# Side-chain replacements in a minibinder against a SlyX homolog

The target is the protein SlyX homolog from Alteromonadaceae.

Target sequence: MNQQELESVIERLETKLAFQEDTIEQLNLALQSQQSQLETLEHQFKLIRAKLFEGDGSAAVAPQEQETPPPHY

Starting binder sequence: SLEEKQKEEAEELLEGIEKQARTQEKFEELFGELSKVWFEIVKEDPSPNPEEIAREFEEIKEQLEQNMEQNKENKEIAEKTLEIMEEEEEQ

Co-folded model of the target and the binder:
């Protein structure tokens, strides 16, 4: 293999690795964003639960000491 | 090696996506249970703001479904990326 052929192979491999790394990075950012969205949903869920059990006053059949919000991550 | 580190990053990413999928499923189950409790309460003693509470449930459901769909798409991309890396490793 001459030097130009070797340089071409190296350049192609470097391009593929850069593309894969960019894909991984974009997915990591998406995962972080989705985790933040789930934390927001957990907060909204707690607010609705509070409205059902504390604001109604007639929730005599509402469970007590039962598992209510999702566990934290 | 650099390639081994990149594969480890992809594997860790896939694990995170799968853990998030399990969290989303648990959230969906609890949301469904709370919704059922709400319907039972309203049947016996109608809530003062049933339309507002129903709207809040629908908003959460829609956002959770969008989050679950995006996670599923990201999982497919991560799995394909890892498959390509494993095929290259064997060559």
């Amino acid at each position: 293999m001459n030097q130009q052929e070797l340089e071409s192979v190296i350049e192609r491999l470097e391009t593929k690795l850069a593309f894969q790394e960019d894909t991984i990075e974009q997915l990591n950012l998406a995962l972080q964003s989705q985790q933040s969205q789930l934390e927001t949903l957990e907060h909204q869920f707690k607010l609705i639960r509070a409205k059902l059990f504390e604001g109604d006053g007639s929730a005599a059949v509402a469970p007590q000491e039962q598992e209510t919000p999702p566990p934290h991550y | 090696s650099l390639e081994e580190k990149q594969k480890e990053e992809a594997e860790e990413l896939l694990e995170g996506i799968e853990k998030q999928a399990r969290t989303q499923e648990k959230f969906e189950e609890l949301f469904g249970e709370l919704s059922k409790v709400w319907f039972e309460i309203v049947k016996e003693d109608p809530s003062p703001n049933p339309e507002e509470i129903a709207r809040e449930f629908e908003e959460i459901k829609e956002q959770l479904e969008q989050n679950m769909e995006q996670n599923k798409e990201n999982k497919e991309i991560a799995e394909k990326t890892l498959e390509i890396m494993e095929e290259e490793e064997e060559q």

All structures and binding outcomes described here are computed predictions, not measurements.

## 1. Q6V + I53V

In binder helix 1, Gln6 hydrogen-bonds to target Glu21 and the Leu17 backbone and rests against Gln20. In helix 2, Ile53 contacts target Leu52. Predicted affinity is lower than for the starting design, which remains the template. The mutant cannot be placed reliably. Valine lacks glutamine's amide and isoleucine's reach, and either loss could matter.

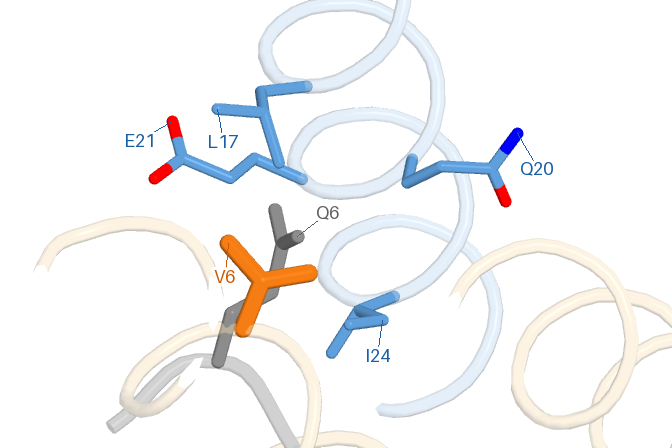
Q6V beside target Leu17, Gln20, Glu21 and Ile24, with the old side chain gray, the new one orange and target residues blue. These views use one predicted model apiece and draw its polar contacts as dashes; a bond that most other predictions lack is treated as absent in the text.

## 2. N67R

Asn67, in binder helix 2, hydrogen-bonds to target Gln37 and the Gln34 backbone and lies against Gln34 and Leu38. The replacement lowers predicted affinity and is dropped. No dependable complex emerges, perhaps because long, charged arginine fits poorly where a compact amide sits close to the target helix.

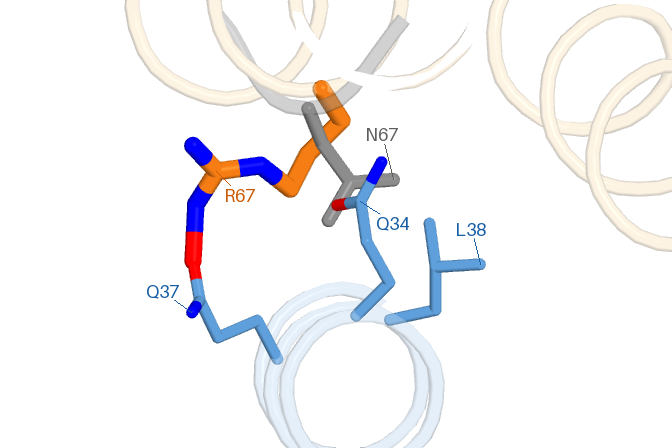
N67R with target Gln34, Gln37 and Leu38.

## 3. L64V + E89L

Both positions lie in binder helix 2, where Leu64 contacts target Leu41 and Glu89 has no lasting partner. Predicted affinity is higher, and this mutant becomes the template. Val64 only grazes Leu41, and Leu89 stays clear of the target. Binder Gln20 shifts its hydrogen bonding to the target Gln34 backbone, while binder Thr23 takes over its contact with Leu38. The gain may be indirect and cannot be assigned to either replacement.

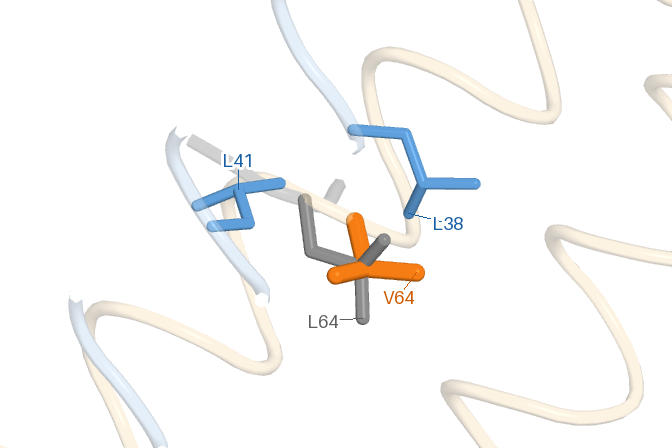
L64V with target Leu38 and Leu41.

## 4. I60L + N74F

Along binder helix 2, Ile60 lies against target Ile48, and Asn74 against target Leu27. The pair gives much lower predicted affinity and is set aside. The binding mode is uncertain. Moving a branch point at 60 or adding a bulky ring at 74 could each disturb the fit between helices.

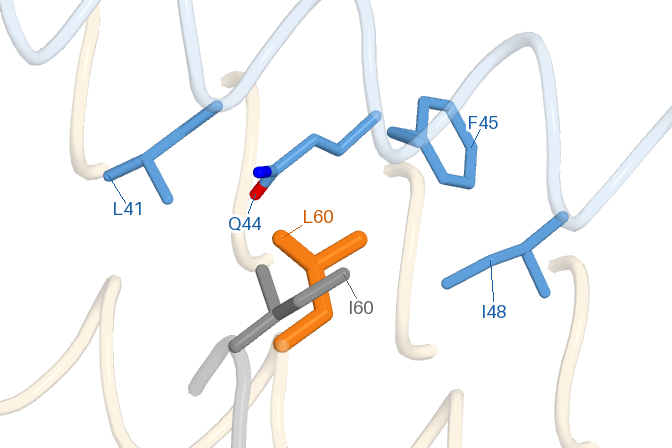
I60L with target Leu41, Gln44, Phe45 and Ile48.

## 5. L34Y

Leu34, in binder helix 1, touches target Phe45 in the template. With tyrosine here, predicted affinity is higher, and the replacement is carried forward. Tyr34 spans target Phe45, Arg49 and Leu52, while binder Ile60 trades Ile48 for Phe45. Leucine reaches the same residues as Tyr34 in the starting design, so the likely advantage is a broad ring that covers this aromatic and aliphatic surface more fully.

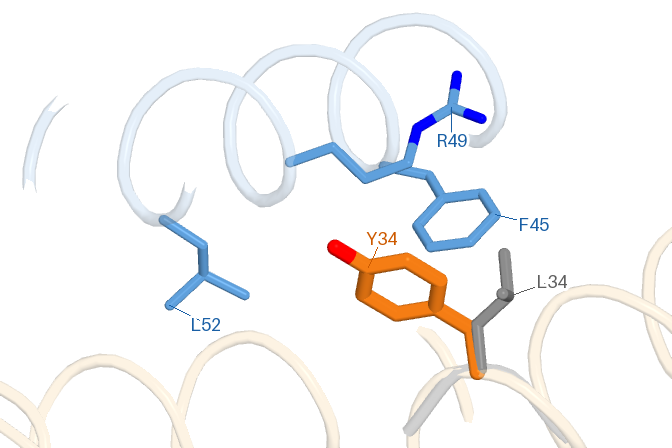
L34Y with target Phe45, Arg49 and Leu52, the old binder overlaid on the new pose.

## 6. V37T + V64L

Val37 in binder helix 1 has no persistent target contact in the template, while Val64 now rests on target Leu41. This mutant has higher predicted affinity and is adopted as the template. Thr37 also stays off the target, and the restored Leu64 meets Leu41. Leucine may fill that space better, but the contacts do not show which replacement helps.

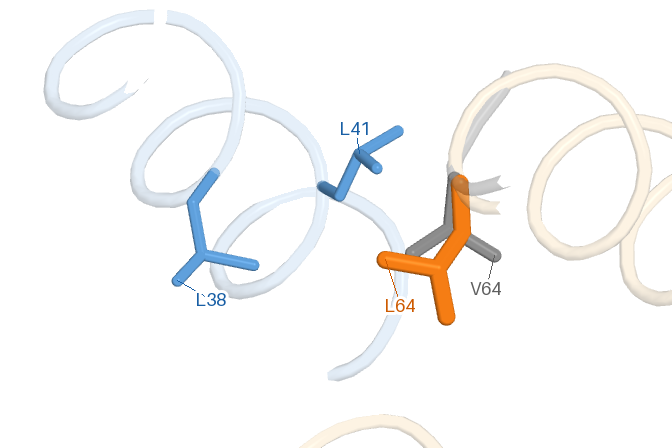
V64L with target Leu38 and Leu41.

## 7. Q6N + I41L

Binder Gln6 hydrogen-bonds to target Glu21 and the Leu17 backbone and touches Gln20 and Ile24. Ile41, late in helix 1, has no regular partner. Predicted affinity is about the same, so the template stays. Asn6 engages only Glu21, and Leu41 brushes target Ala60 and Val61. The retained hydrogen bond may be enough at position 6.

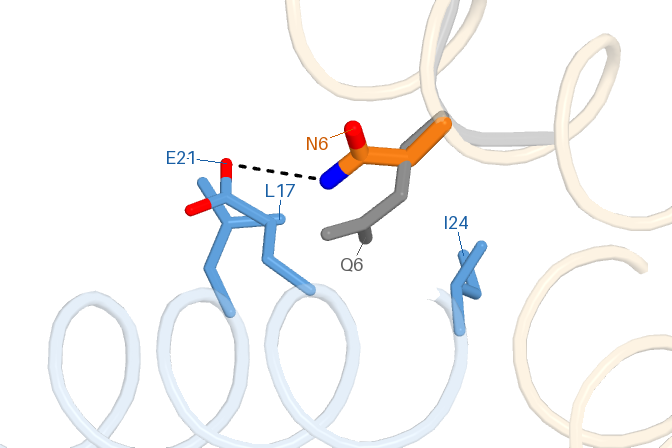
Q6N with target Leu17, Glu21 and Ile24, the old binder overlaid on the new pose.

## 8. L13I + M85L

Leu13 in binder helix 1 sits against target Ile24, Leu27 and Asn28, and Met85 in helix 2 against target Gln20 and Ile24. Predicted affinity is far lower, and neither replacement is kept. Ile13 retains its partners, but Leu85 loses Ile24 and scarcely reaches Gln20. Binder Gln24 also loses its hydrogen bond to target Gln34. Methionine's length may matter, although Ile13 could share the blame.

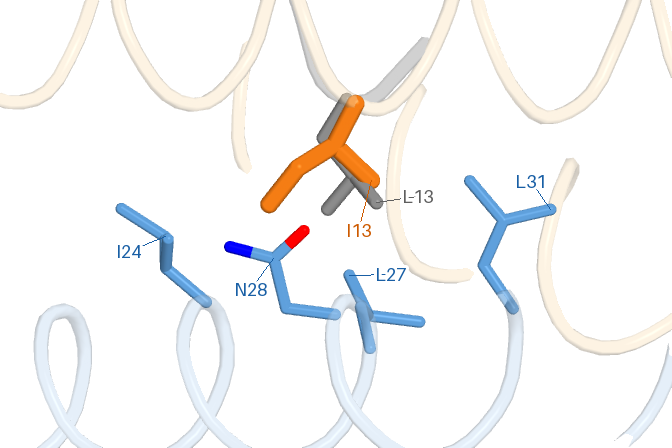
L13I with target Ile24, Leu27, Asn28 and Leu31.

## 9. E9K + N67A

Binder Glu9 touches target Ile24 and lies near the like-charged Glu21. Binder Asn67 contacts target Gln37 and hydrogen-bonds through its backbone to Gln34. The mutant is rejected, with much lower predicted affinity. Lys9 rests against Glu21, Ala67 hardly meets Gln34 or Gln37, and the binder shifts, breaking the hydrogen bonds of its Gln6. Lost support at 67 is a plausible cause, though this pair alone cannot establish it.

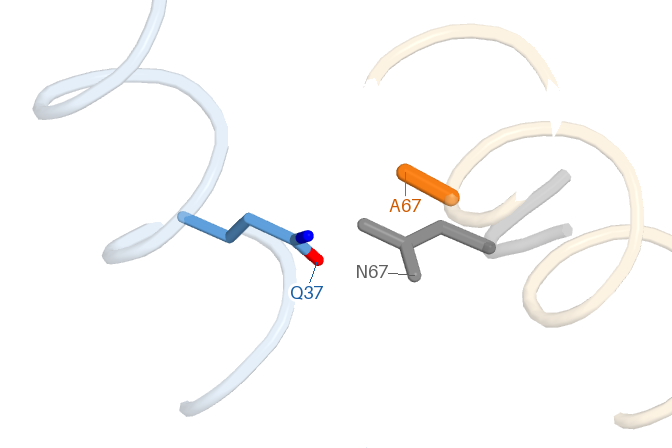
N67A with target Gln37, the old binder overlaid on the new pose.

## 10. E3D + Q6E

At the start of binder helix 1, Glu3 leans on target Leu17, and Gln6 donates hydrogen bonds to its backbone and to Glu21. Predicted affinity is sharply lower, and the template stands. The complex is poorly defined. Charged glutamate cannot donate those bonds and would probably repel Glu21, while the shorter Asp3 may miss Leu17.

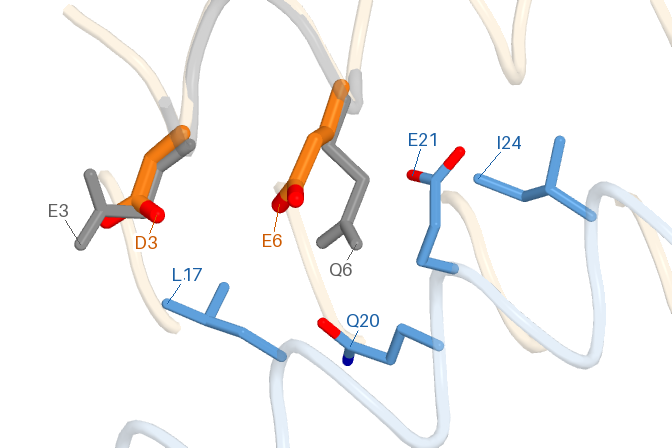
Q6E + E3D with target Leu17, Gln20, Glu21 and Ile24, the mutant overlaid on the template's pose.

## 11. L13W + I17L

Binder Leu13 contacts target Ile24, Leu27 and Asn28, and Ile17, a helical turn away, contacts target Leu31. These replacements lower predicted affinity greatly and are discarded. No trustworthy pose is found. Tryptophan may be too large for this aliphatic patch, but its effect is not separated from that of the reshaped side chain at 17.

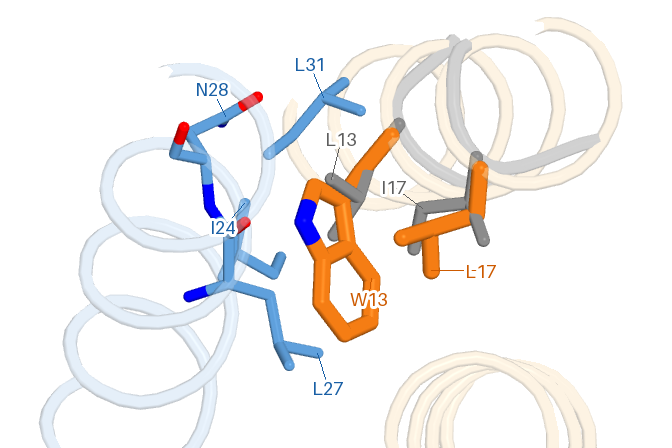
L13W + I17L with target Ile24, Leu27, Asn28 and Leu31, the mutant overlaid on the template's pose.

## 12. N74D + E88R

Binder Asn74 touches target Leu27, and Glu88, near the end of helix 2, forms a salt bridge with target Lys16. Far lower predicted affinity leaves the template in place. The mutant has no well-supported position on the target. Both replacements look costly, since Asp74 would put a charge beside leucine and Arg88 would turn attraction to Lys16 into repulsion.

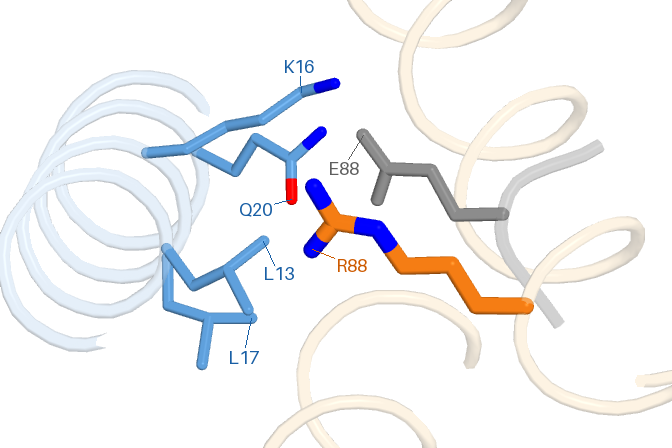
E88R with target Leu13, Lys16, Leu17 and Gln20, the mutant overlaid on the template's pose.

## 13. N71Q

Asn71, in binder helix 2, only skims target Gln34. With glutamine, predicted affinity is much lower, so asparagine stays. Gln71 makes equally slight contact, but binder Gln20 moves its hydrogen bonding from the target Gln34 backbone to Gln35 and the Leu31 backbone, and binder Thr23 leaves Leu38. The extra methylene may unsettle this network, though the local contact does not explain the loss.

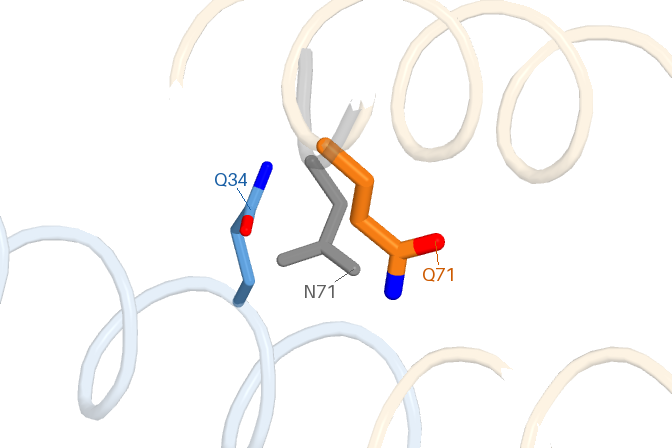
N71Q with target Gln34, the old binder overlaid on the new pose.

## 14. F57Y + L64I

In binder helix 2, Phe57 covers target Phe45 and Ile48, and Leu64 meets target Leu41. Predicted affinity is considerably lower, and the mutant is not retained. Its placement is unresolved. Tyr57 may bury an unpaired hydroxyl. Isoleucine could also fit poorly at 64, although similarly branched valine is tolerated there in mutant 3.

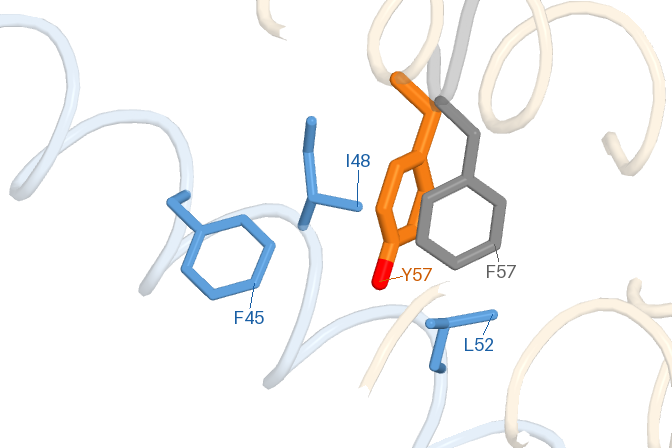
F57Y with target Phe45, Ile48 and Leu52.

## 15. Q6N

Here binder Gln6, which contacts target Leu17, Gln20, Glu21 and Ile24, is replaced alone. Predicted affinity is essentially unchanged, and the template keeps glutamine. Asn6 holds only the hydrogen bond to Glu21, while binder Glu9 no longer lies close to that carboxylate. Reduced repulsion may offset the lost contacts.

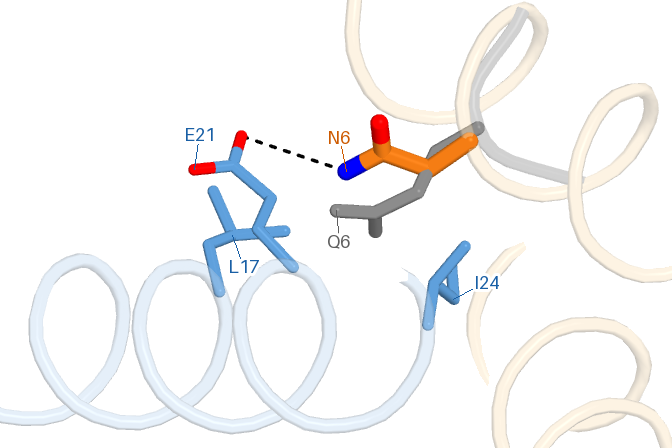
Q6N alone with target Leu17, Glu21 and Ile24, the old binder overlaid on the new pose.

## 16. Q6N + T81A

Binder Gln6, hydrogen-bonded to target Glu21 and the Leu17 backbone, changes together with Thr81 in helix 2, which grazes target Thr23. The combination has far lower predicted affinity and is dropped. Asn6 now bonds to target Gln20, Ala81 still grazes Thr23, and binder Glu88 loses its salt bridge to Lys16. Because Q6N alone is neutral, T81A is implicated, by itself or in combination. Threonine may help seat the end of helix 2.

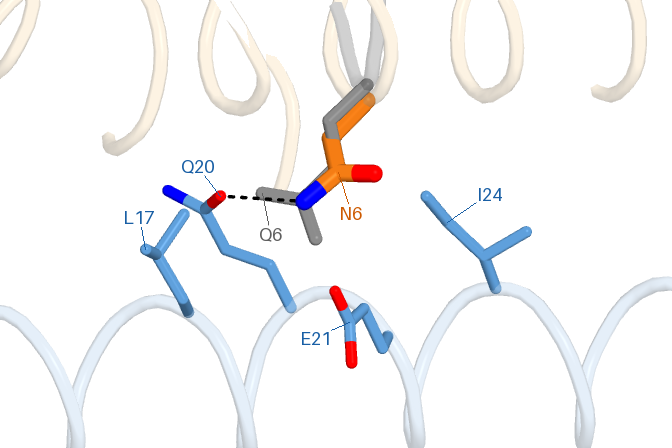
Q6N with target Leu17, Gln20, Glu21 and Ile24, the old binder overlaid on the new pose.

## 17. E9K

Binder Glu9, next to target Ile24 and the negatively charged Glu21, is now replaced by itself. There is no appreciable change in predicted affinity, and the template is retained. Lys9 forms a salt bridge with Glu21 but gives up Ile24, and these effects may cancel. This points to N67A, alone or with E9K, as the problem in mutant 9.

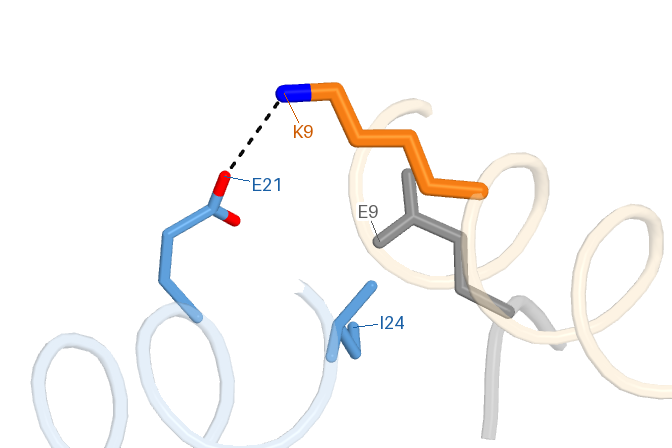
E9K with target Glu21 and Ile24.

## 18. E56D + I60L

Binder Glu56 touches target Ile48 and forms a salt bridge with Lys51, while Ile60 contacts target Leu41, Gln44 and Phe45. Predicted affinity is much lower, and both replacements are rejected. Asp56 keeps its partners and Leu60 adds Ile48, so local contacts do not explain the result. Farther away, binder Gln20 rearranges its hydrogen bonds and Thr23 leaves target Leu38. I60L also occurs in mutant 4, making it suspect, but it is never tested alone.

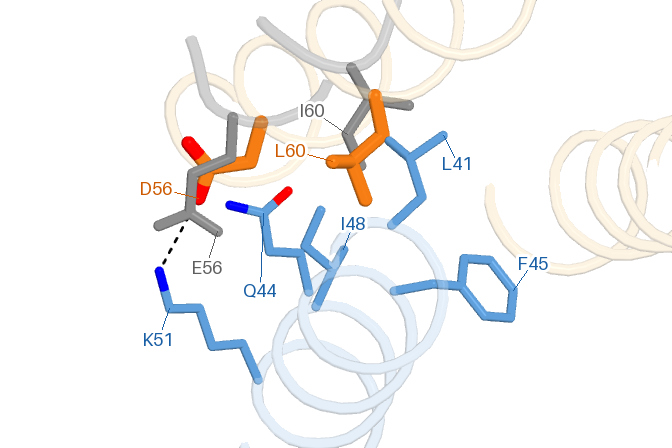
I60L + E56D with target Leu41, Gln44, Phe45, Ile48 and Lys51.

## 19. Y34L + I53L

Binder Tyr34 spans target Phe45, Arg49 and Leu52, and Ile53 also contacts Leu52. The template is kept, as the mutant's predicted affinity is far lower. Leu34 reaches the same residues as tyrosine, whereas Leu53 leaves Leu52 and merely brushes Lys51. Losing the ring probably contributes, given mutant 5, and weaker coverage of Leu52 may add to the cost.

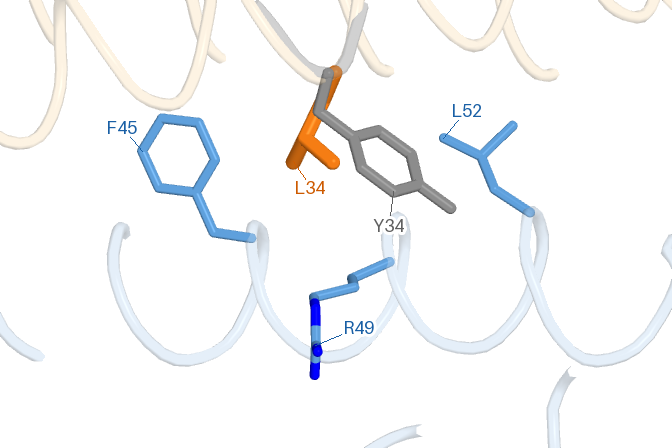
Y34L with target Phe45, Arg49 and Leu52, the old binder overlaid on the new pose.

## Final design and target preferences

The best design is mutant 6, which differs from the start by L34Y + V37T + E89L. Its predicted affinity is far higher than the starting design's, and its interface is modelled with confidence.

Final binder sequence: SLEEKQKEEAEELLEGIEKQARTQEKFEELFGEYSKTWFEIVKEDPSPNPEEIAREFEEIKEQLEQNMEQNKENKEIAEKTLEIMEEELEQ

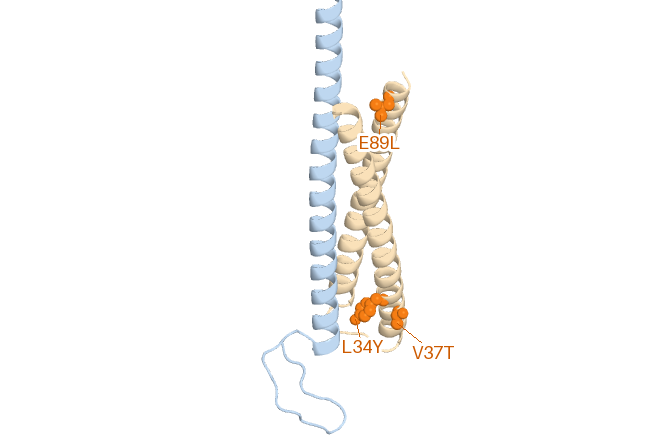
The final complex, with the target pale blue, the binder pale orange and side chains that differ from the start as orange spheres.

The predictions favor two binder helices lying along the target's hydrophobic stripe. Binder Phe27, Phe31, Tyr34, Trp38, Ile53, Phe57, Ile60 and Leu64 cover the stretch from target Leu38 to Leu52, and tyrosine at 34 is the only improvement isolated by a single replacement. Binder Leu13, Ile17, Ile77 and Met85 supply nonpolar contact around target Ile24, Leu27 and Leu31. Shape seems to matter, since every mutant exchanging leucine and isoleucine at 13, 17, 53, 60 or 64 fares poorly, though always alongside another replacement.

Among polar positions, the predictions favor an amide at binder position 6 near target Glu21, and asparagine at 67 and 71 near target Gln34, where binder Gln20 and Gln24 also form hydrogen bonds. They support keeping Thr81, along with Glu56 and Glu88 opposite target Lys51 and Lys16. Position 9 accepts either glutamate or lysine.

The clearest changes to avoid are arginine at 67 and glutamine at 71. Paired replacements also argue against removing the amide at 6, adding bulk at 13 or 74, adding a hydroxyl at 57, and placing charges beside like charges or hydrophobic target residues.